Biochemist: The target is a family 13 glycoside hydrolase from Verrucomicrobiota: MNFDVKGYSPLKKKGYELVVKPVNFICIAPQAKQVSLVGDFNGWNPEANPMQRRPDGAWMTTVELKHGHHRYLFLVDGQPQLDPRAQGVARNEKNERVSLVSVS

The starting minibinder is: QNYRRLTKKELEEFAKEVMKELKKEGPKNYPKTLSEMYDYVDYQLDEYGLEISIKDSELYEDLVDQVEELQKKDLANQ

The two are predicted to dock like this:
């Protein structure tokens, strides 16, 4: 095992992340009146990333995310829901499950 | 990029290495939120050329938890 590496620390340098990638989020909720996306990237703010309903009943939005792991949930008419299509599962500060996505 | 996968047995050793690097930053620079801890752990995984598969998200969560616990112990000794 080789741990002899060093580099910049994000804690000391609030360096501009130069690379983001678009990530599509899809929530199937044809009966919902409102769906939004909350997660690490928007401070878990229910109003920051509203999703747009398509004619087929899917709700969609695209968020540009930096490299790394990001926790998120859908808010379906204000109710938190895991993404059944999520790549992984994580936990919040209350030890409740949230969805996890990894961006390369 | 040719990232090496982190096994479960290596996880405890890596958590200690991450905390060793974090201590160099000093307590004022420690992550204050879980989101900041995620960012720091991801940064260190990249610096060491290590990867935890998203299929193994429980291992990733365990790594984060161990670093947080080590950070708590360090702060208690300040």
């Amino acid at each position: 095992m080789n741990f002899d590496v060093k580099g910049y620390s994000p804690l000391k340098k609030k360096g501009y992340e130069l690379v983001v990638k678009p990530v599509n989020f899809i929530c199937i909720a044809p009966q919902a009146k409102q769906v939004s996306l909350v997660g690490d990237f928007n401070g878990w703010n229910p109003e920051a990333n509203p999703m747009q309903r398509r004619p087929d009943g899917a709700w969609m939005t695209t968020v540009e995310l930096k490299h790394g792991h990001h926790r998120y949930l859908f808010l379906v008419d204000g109710q938190p829901q895991l993404d059944p299509r999520a790549q992984g599962v994580a936990r919040n500060e209350k030890n409740e499950r949230v969805s996890l996505v990894s961006v390369s | 990029q040719n990232y090496r996968r982190l096994t479960k047995k290596e996880l405890e050793e890596f958590a200690k290495e991450v905390m060793k690097e974090l201590k160099k930053e000093g307590p004022k620079n420690y992550p204050k939120t879980l989101s900041e801890m995620y960012d720091y752990v991801d940064y260190q995984l990249d610096e060491y050329g290590l990867e935890i598969s998203i299929k193994d998200s429980e291992l990733y969560e365990d790594l984060v938890d161990q670093v947080e616990e080590l950070q708590k112990k360090d702060l208690a000794n300040q």

All structures and binding effects here are predicted, not measured.

The binder's S57, in helix 3, hydrogen-bonds to the backbone of target V89. What does S57T do?

Structural biologist: Computed binding goes down, and the model cannot place the mutant reliably. Threonine keeps the hydroxyl, but its extra methyl may crowd the target strand.

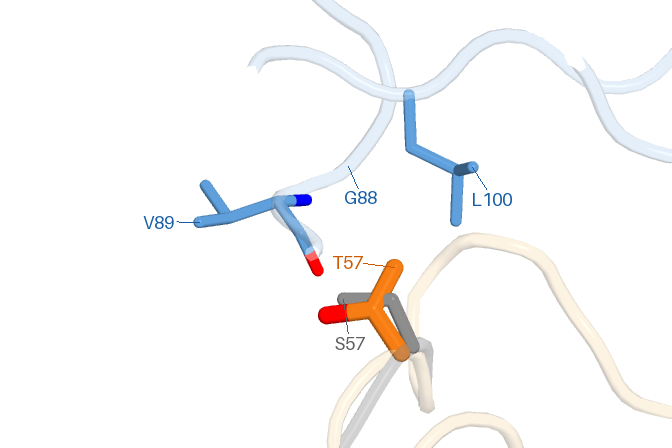
S57T overlaid on the earlier pose near target G88, V89 and L100, with the old side chain gray, the new orange and the target blue. Throughout, dashed lines are the polar contacts of just the one model drawn; the text goes by what most predictions agree on, which may be fewer bonds.

Biochemist: What about L22V, E25T and E47I? Only E47, in helix 2, reaches the target, grazing V5 through Y8.

Structural biologist: Predicted binding is about the same, so the baseline stays. The binder shifts, and I47 meets target K13 and Y16, with a backbone hydrogen bond to K14, apparently an even trade. V22 and T25 make no lasting contact.

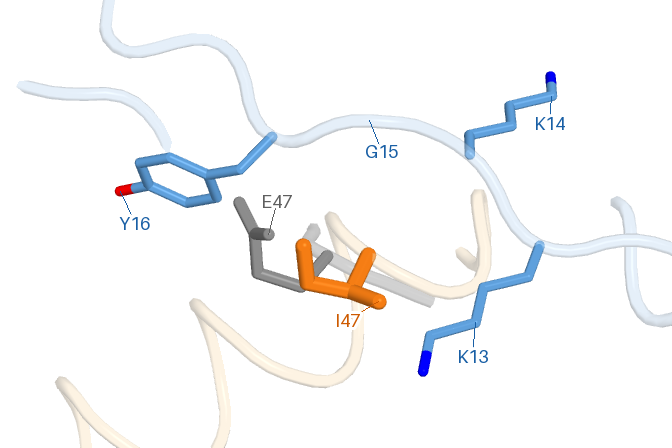
E47I with target K13 through Y16, the old binder overlaid on the new pose.

Biochemist: And I54A? This loop isoleucine rests against target Q87, G88, L100 and S102.

Structural biologist: The modelled interface improves greatly, making this the baseline. In a shifted pose, A54 nestles against target Q87, L100, V101 and S102, and its backbone hydrogen-bonds to S102. Binder L34 also gains a backbone bond to target E93. The smaller side chain probably lets the loop settle closer.

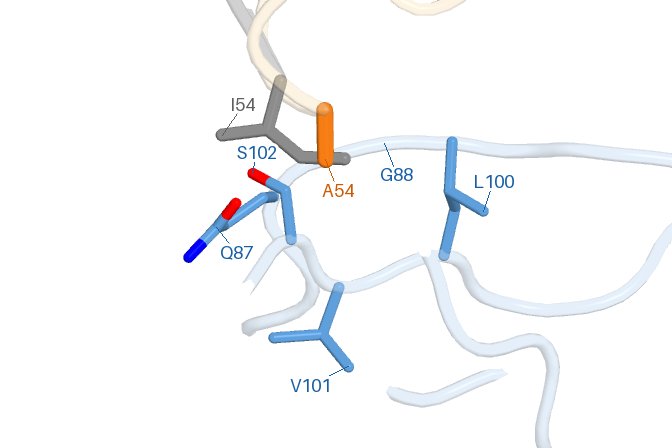
I54A with target Q87, G88 and L100 through S102, the old binder overlaid on the new pose.

Biochemist: Take A54I, S57V and E61M together. A54 bonds to target S102, S57 to V89, and E61 forms a salt bridge with R91.

Structural biologist: Predicted binding is far weaker, with no dependable placement. Restoring loop bulk, removing the hydroxyl and losing the charge could each contribute.

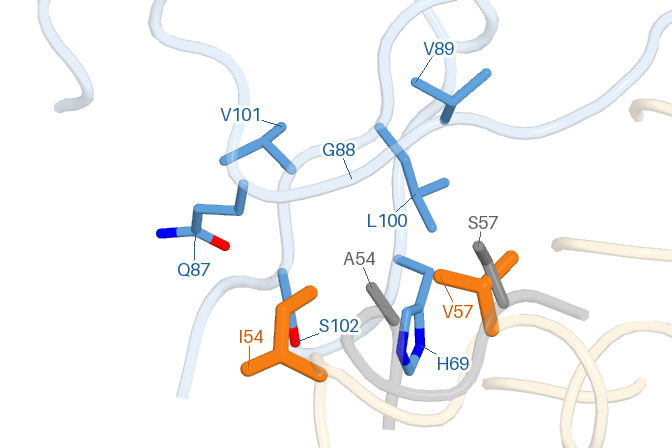
A54I and S57V near target H69, Q87 through V89, and L100 through S102.

Biochemist: How does Y38W fare? This helix 2 tyrosine lies against target R71 and A90 and hydrogen-bonds to the R91 backbone.

Structural biologist: It is less likely to bind, by the model. The pose moves and tryptophan adds contact with target H69 and L100, but the R91 bond disappears. Extra surface seemingly cannot replace the tyrosine hydroxyl.

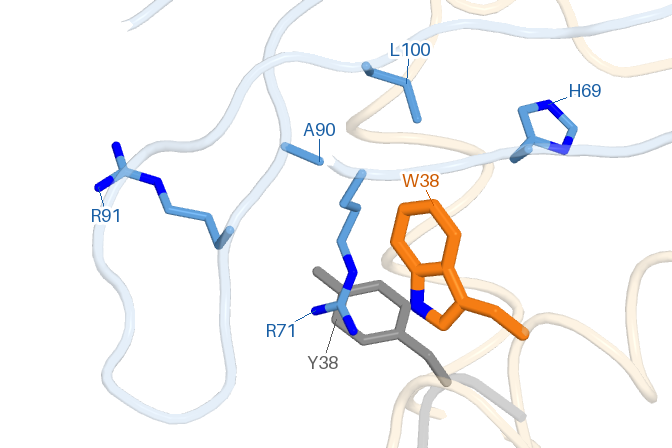
Y38W among target H69, R71, A90, R91 and L100.

Biochemist: Suppose A54L, S57Q and E61D replace the residues holding target S102, V89 and R91?

Structural biologist: Computed binding drops sharply, and the pose becomes uncertain. Leucine and glutamine may be too large and aspartate too short, though their effects cannot be separated.

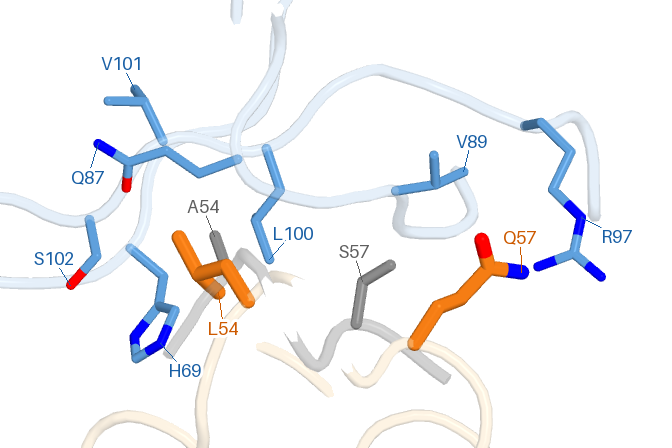
A54L and S57Q near target residues including Q87, V89, L100 and S102.

Biochemist: What of E17V, S35D and S57V? E17 touches target F3, the S35 backbone bonds to target E93, and S57 contacts target G88 and V89.

Structural biologist: The modelled interface deteriorates badly. V17 still touches F3, while D35 bonds to target W44 and pairs with R71, though close to the like-charged E93. V57 touches V89 without hydrogen-bonding, and binder A54 loses its bond to target S102. Either charge repulsion or the missing hydroxyl could be responsible.

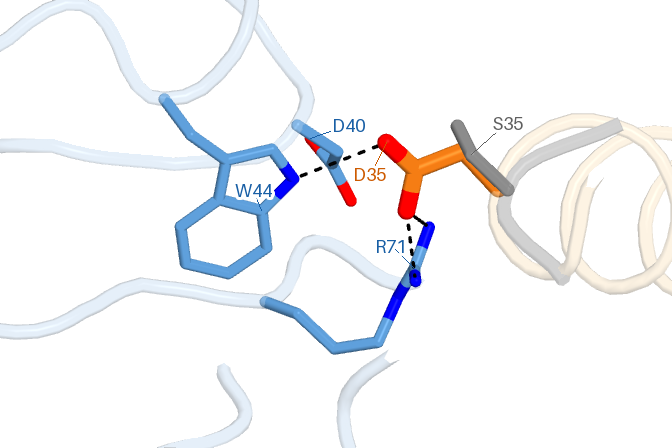
S35D beside target D40, W44 and R71.

Biochemist: K20, in helix 1, has no stable target contact. Does K20R matter?

Structural biologist: Computed binding holds level, and the baseline stands. Arginine keeps the charge and likewise finds no partner.

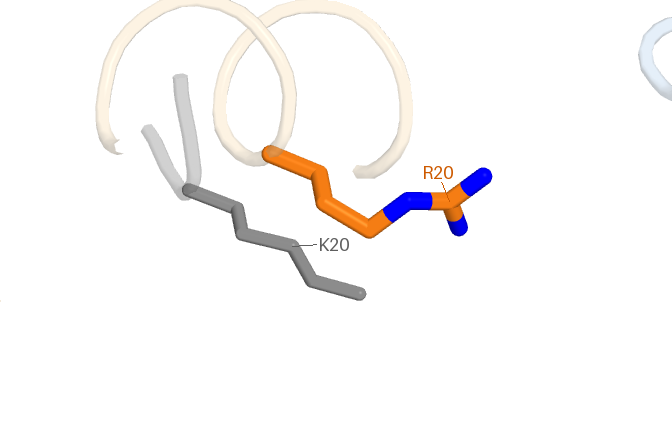
K20R, with no target residue near enough to show.

Biochemist: And E61K, where the helix 3 glutamate sits against target A90 and pairs with R91?

Structural biologist: The mutant is much less likely to bind, by the model, which finds no convincing arrangement. Lysine presumably turns attraction to R91 into repulsion.

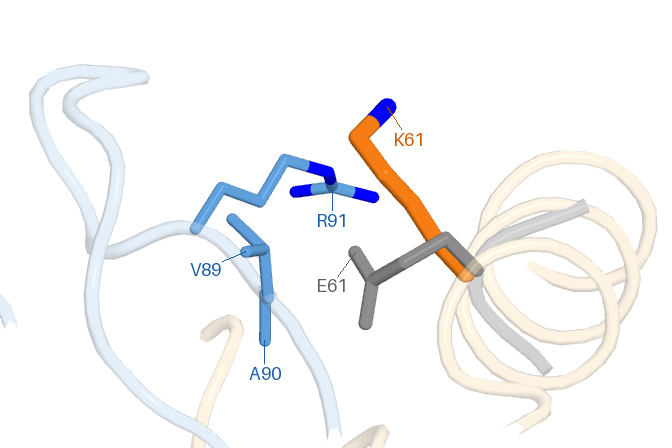
E61K overlaid on the earlier pose beside target V89, A90 and R91.

Biochemist: Consider E13V, F14I and D42T. E13 brushes target M1 and F3, F14 leans on that F3, and D42 hydrogen-bonds to the backbone and side chain of target H69.

Structural biologist: Predicted binding weakens greatly, leaving no trustworthy pose. Losing the H69 bonds is a plausible cause, but so is losing the binder's aromatic ring.

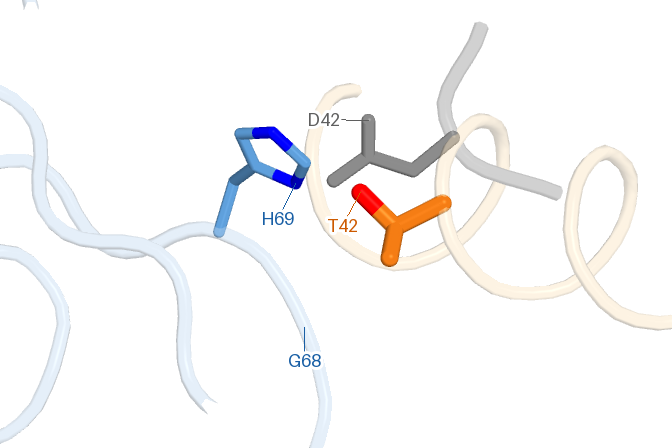
D42T beside target G68 and H69.

Biochemist: V64 only skims target R91. What happens with V64Y?

Structural biologist: Computed binding falls steeply. Tyrosine makes no steady contact, and binder L34 and Y38 lose their hold on R91, although contacts form elsewhere. Its bulk may disturb the fit indirectly; the contacts leave the cause unclear.

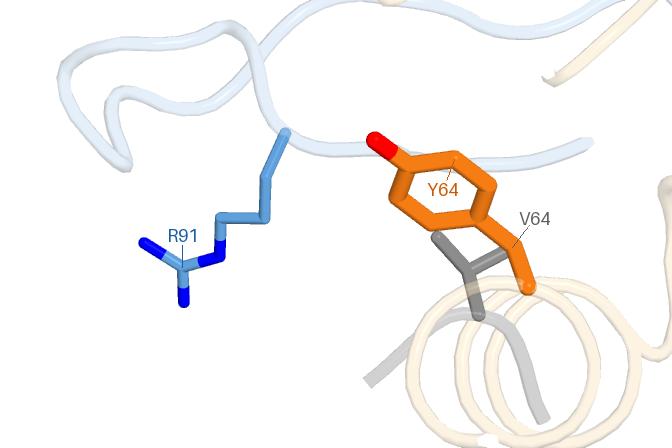
V64Y near target R91.

Biochemist: How about E13L alone, at that glancing contact with target M1 and F3?

Structural biologist: Predicted binding is essentially unchanged, so the baseline remains. Leucine finds no steady partner, and the binder shifts, exchanging contacts. Its Y38 loses the bond to target R91 here too, so that loss is not always costly.

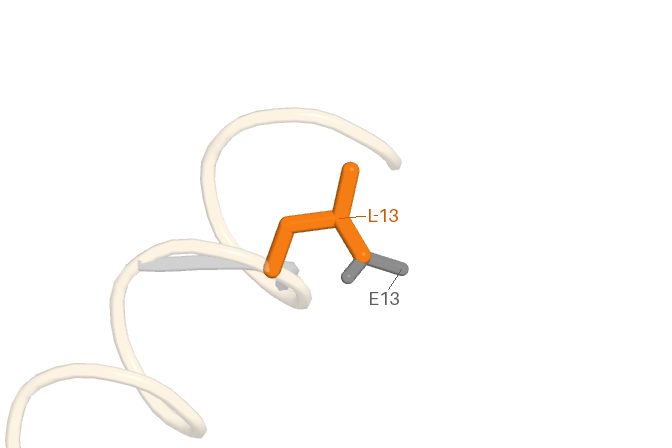
E13L, the old binder overlaid on the new pose, with no target residue close enough to show.

Biochemist: What do K8R, E17V and S35D give? K8 has no regular partner, E17 touches target F3, and S35 bonds through its backbone to target E93.

Structural biologist: Predicted binding is stronger, and this becomes the baseline. R8 stays free, V17 keeps the F3 contact, and D35 gains a hydrogen bond to target W44 and a salt bridge with R71. Those bonds may explain the gain, though no mutant isolates S35D. The earlier mutant sharing E17V and S35D therefore probably suffers from S57V.

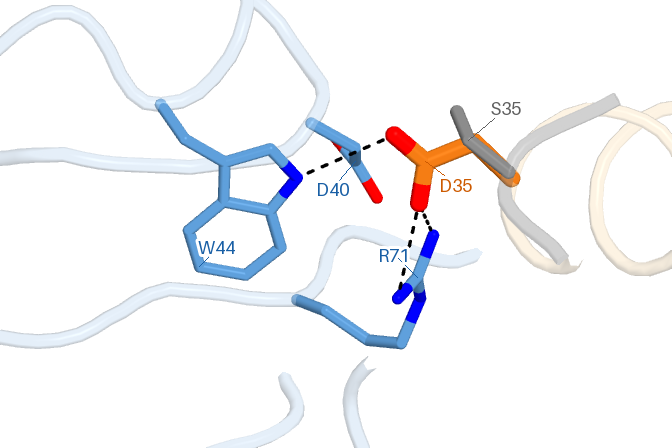
S35D with target D40, W44 and R71.

Biochemist: Then E13D, D35T and E68H? In this baseline, E13 touches target M1 and F3, D35 holds target W44 and R71, and E68 pairs with target R91.

Structural biologist: The modelled interface deteriorates. The pose shifts, D13 and H68 disengage, and T35 hydrogen-bonds to target D40 and R71. Neutral bonds may be poor substitutes for the lost salt bridges.

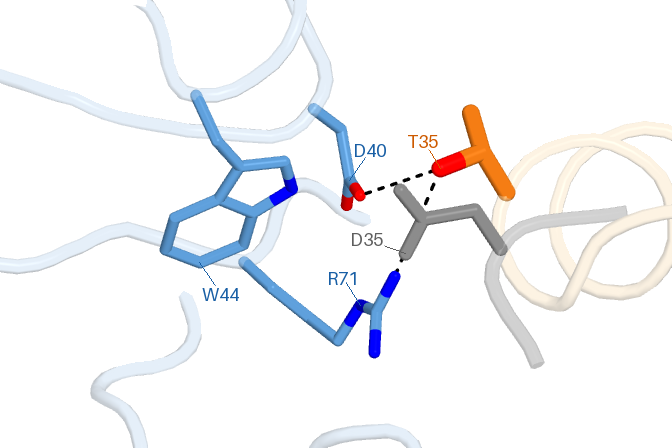
D35T with target D40, W44 and R71.

Biochemist: What about Y38A, Y43R and Q44I in helix 2? Y38 contacts target R71, A90 and R91, Y43 hydrogen-bonds to target K12, and Q44 grazes target K6.

Structural biologist: Computed binding goes far down, without a reliable docking position. Removing the Y38 ring could leave a gap, and R43 could repel target K12.

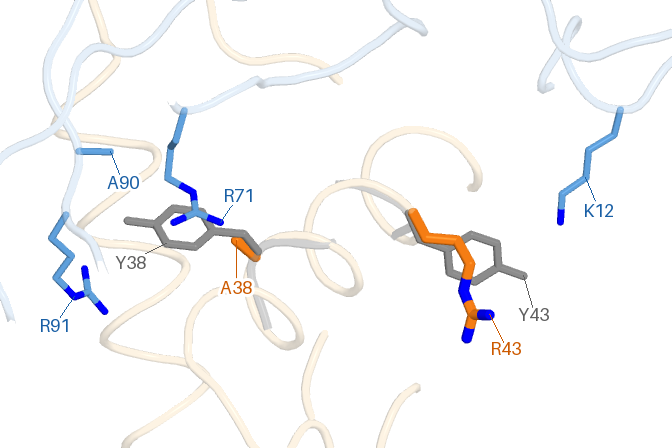
Y38A and Y43R overlaid on the earlier pose near target K12, R71, A90 and R91.

Biochemist: And D42Q, changing the aspartate bonded to target H69?

Structural biologist: Predicted binding is much weaker. Glutamine merely touches target G68, the H69 bonds vanish, and binder A54 loses contact with target L100 and V101. This site seems to need a short carboxylate.

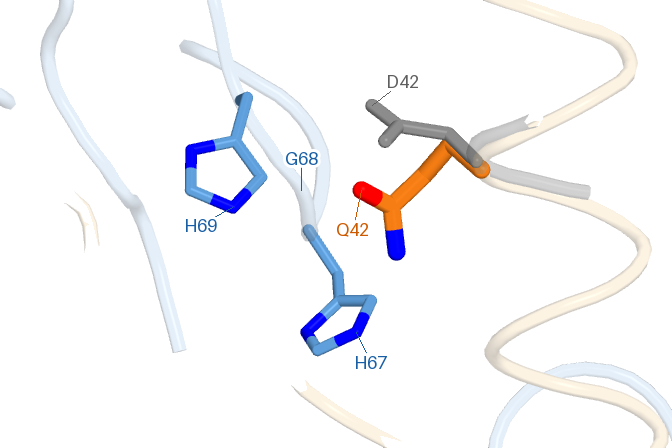
D42Q beside target H67, G68 and H69.

Biochemist: Which design comes out best overall?

Structural biologist: The one carrying K8R, E17V, S35D and I54A, with far stronger predicted binding than the start: QNYRRLTRKELEEFAKVVMKELKKEGPKNYPKTLDEMYDYVDYQLDEYGLEISAKDSELYEDLVDQVEELQKKDLANQ

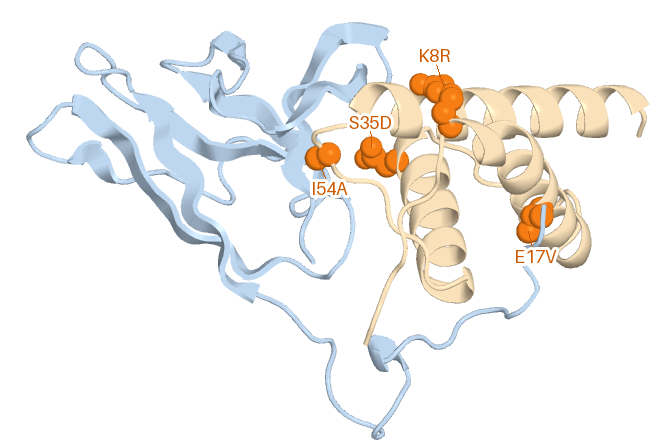
The final complex, with the target pale blue, the binder pale orange and side chains differing from the start as orange spheres.

Biochemist: So what does this target want from a binder?

Structural biologist: The predictions favor small residues against the target's strands: alanine at binder position 54, near target S102, and serine at 57, bonding to the target's V89 backbone. They favor aspartate at 42 for target H69, glutamate at 61 for target R91 and, less certainly, aspartate at 35 for target W44 and R71. Tyrosine suits 38 better than tryptophan, while binder F14, V17, Y48 and L50 give target F3 a hydrophobic surround.

Positions 13 and 20 tolerate some change. The predictions disfavor bulk at 54 or 64, branching at 57, glutamine at 42 and positive charge at 61.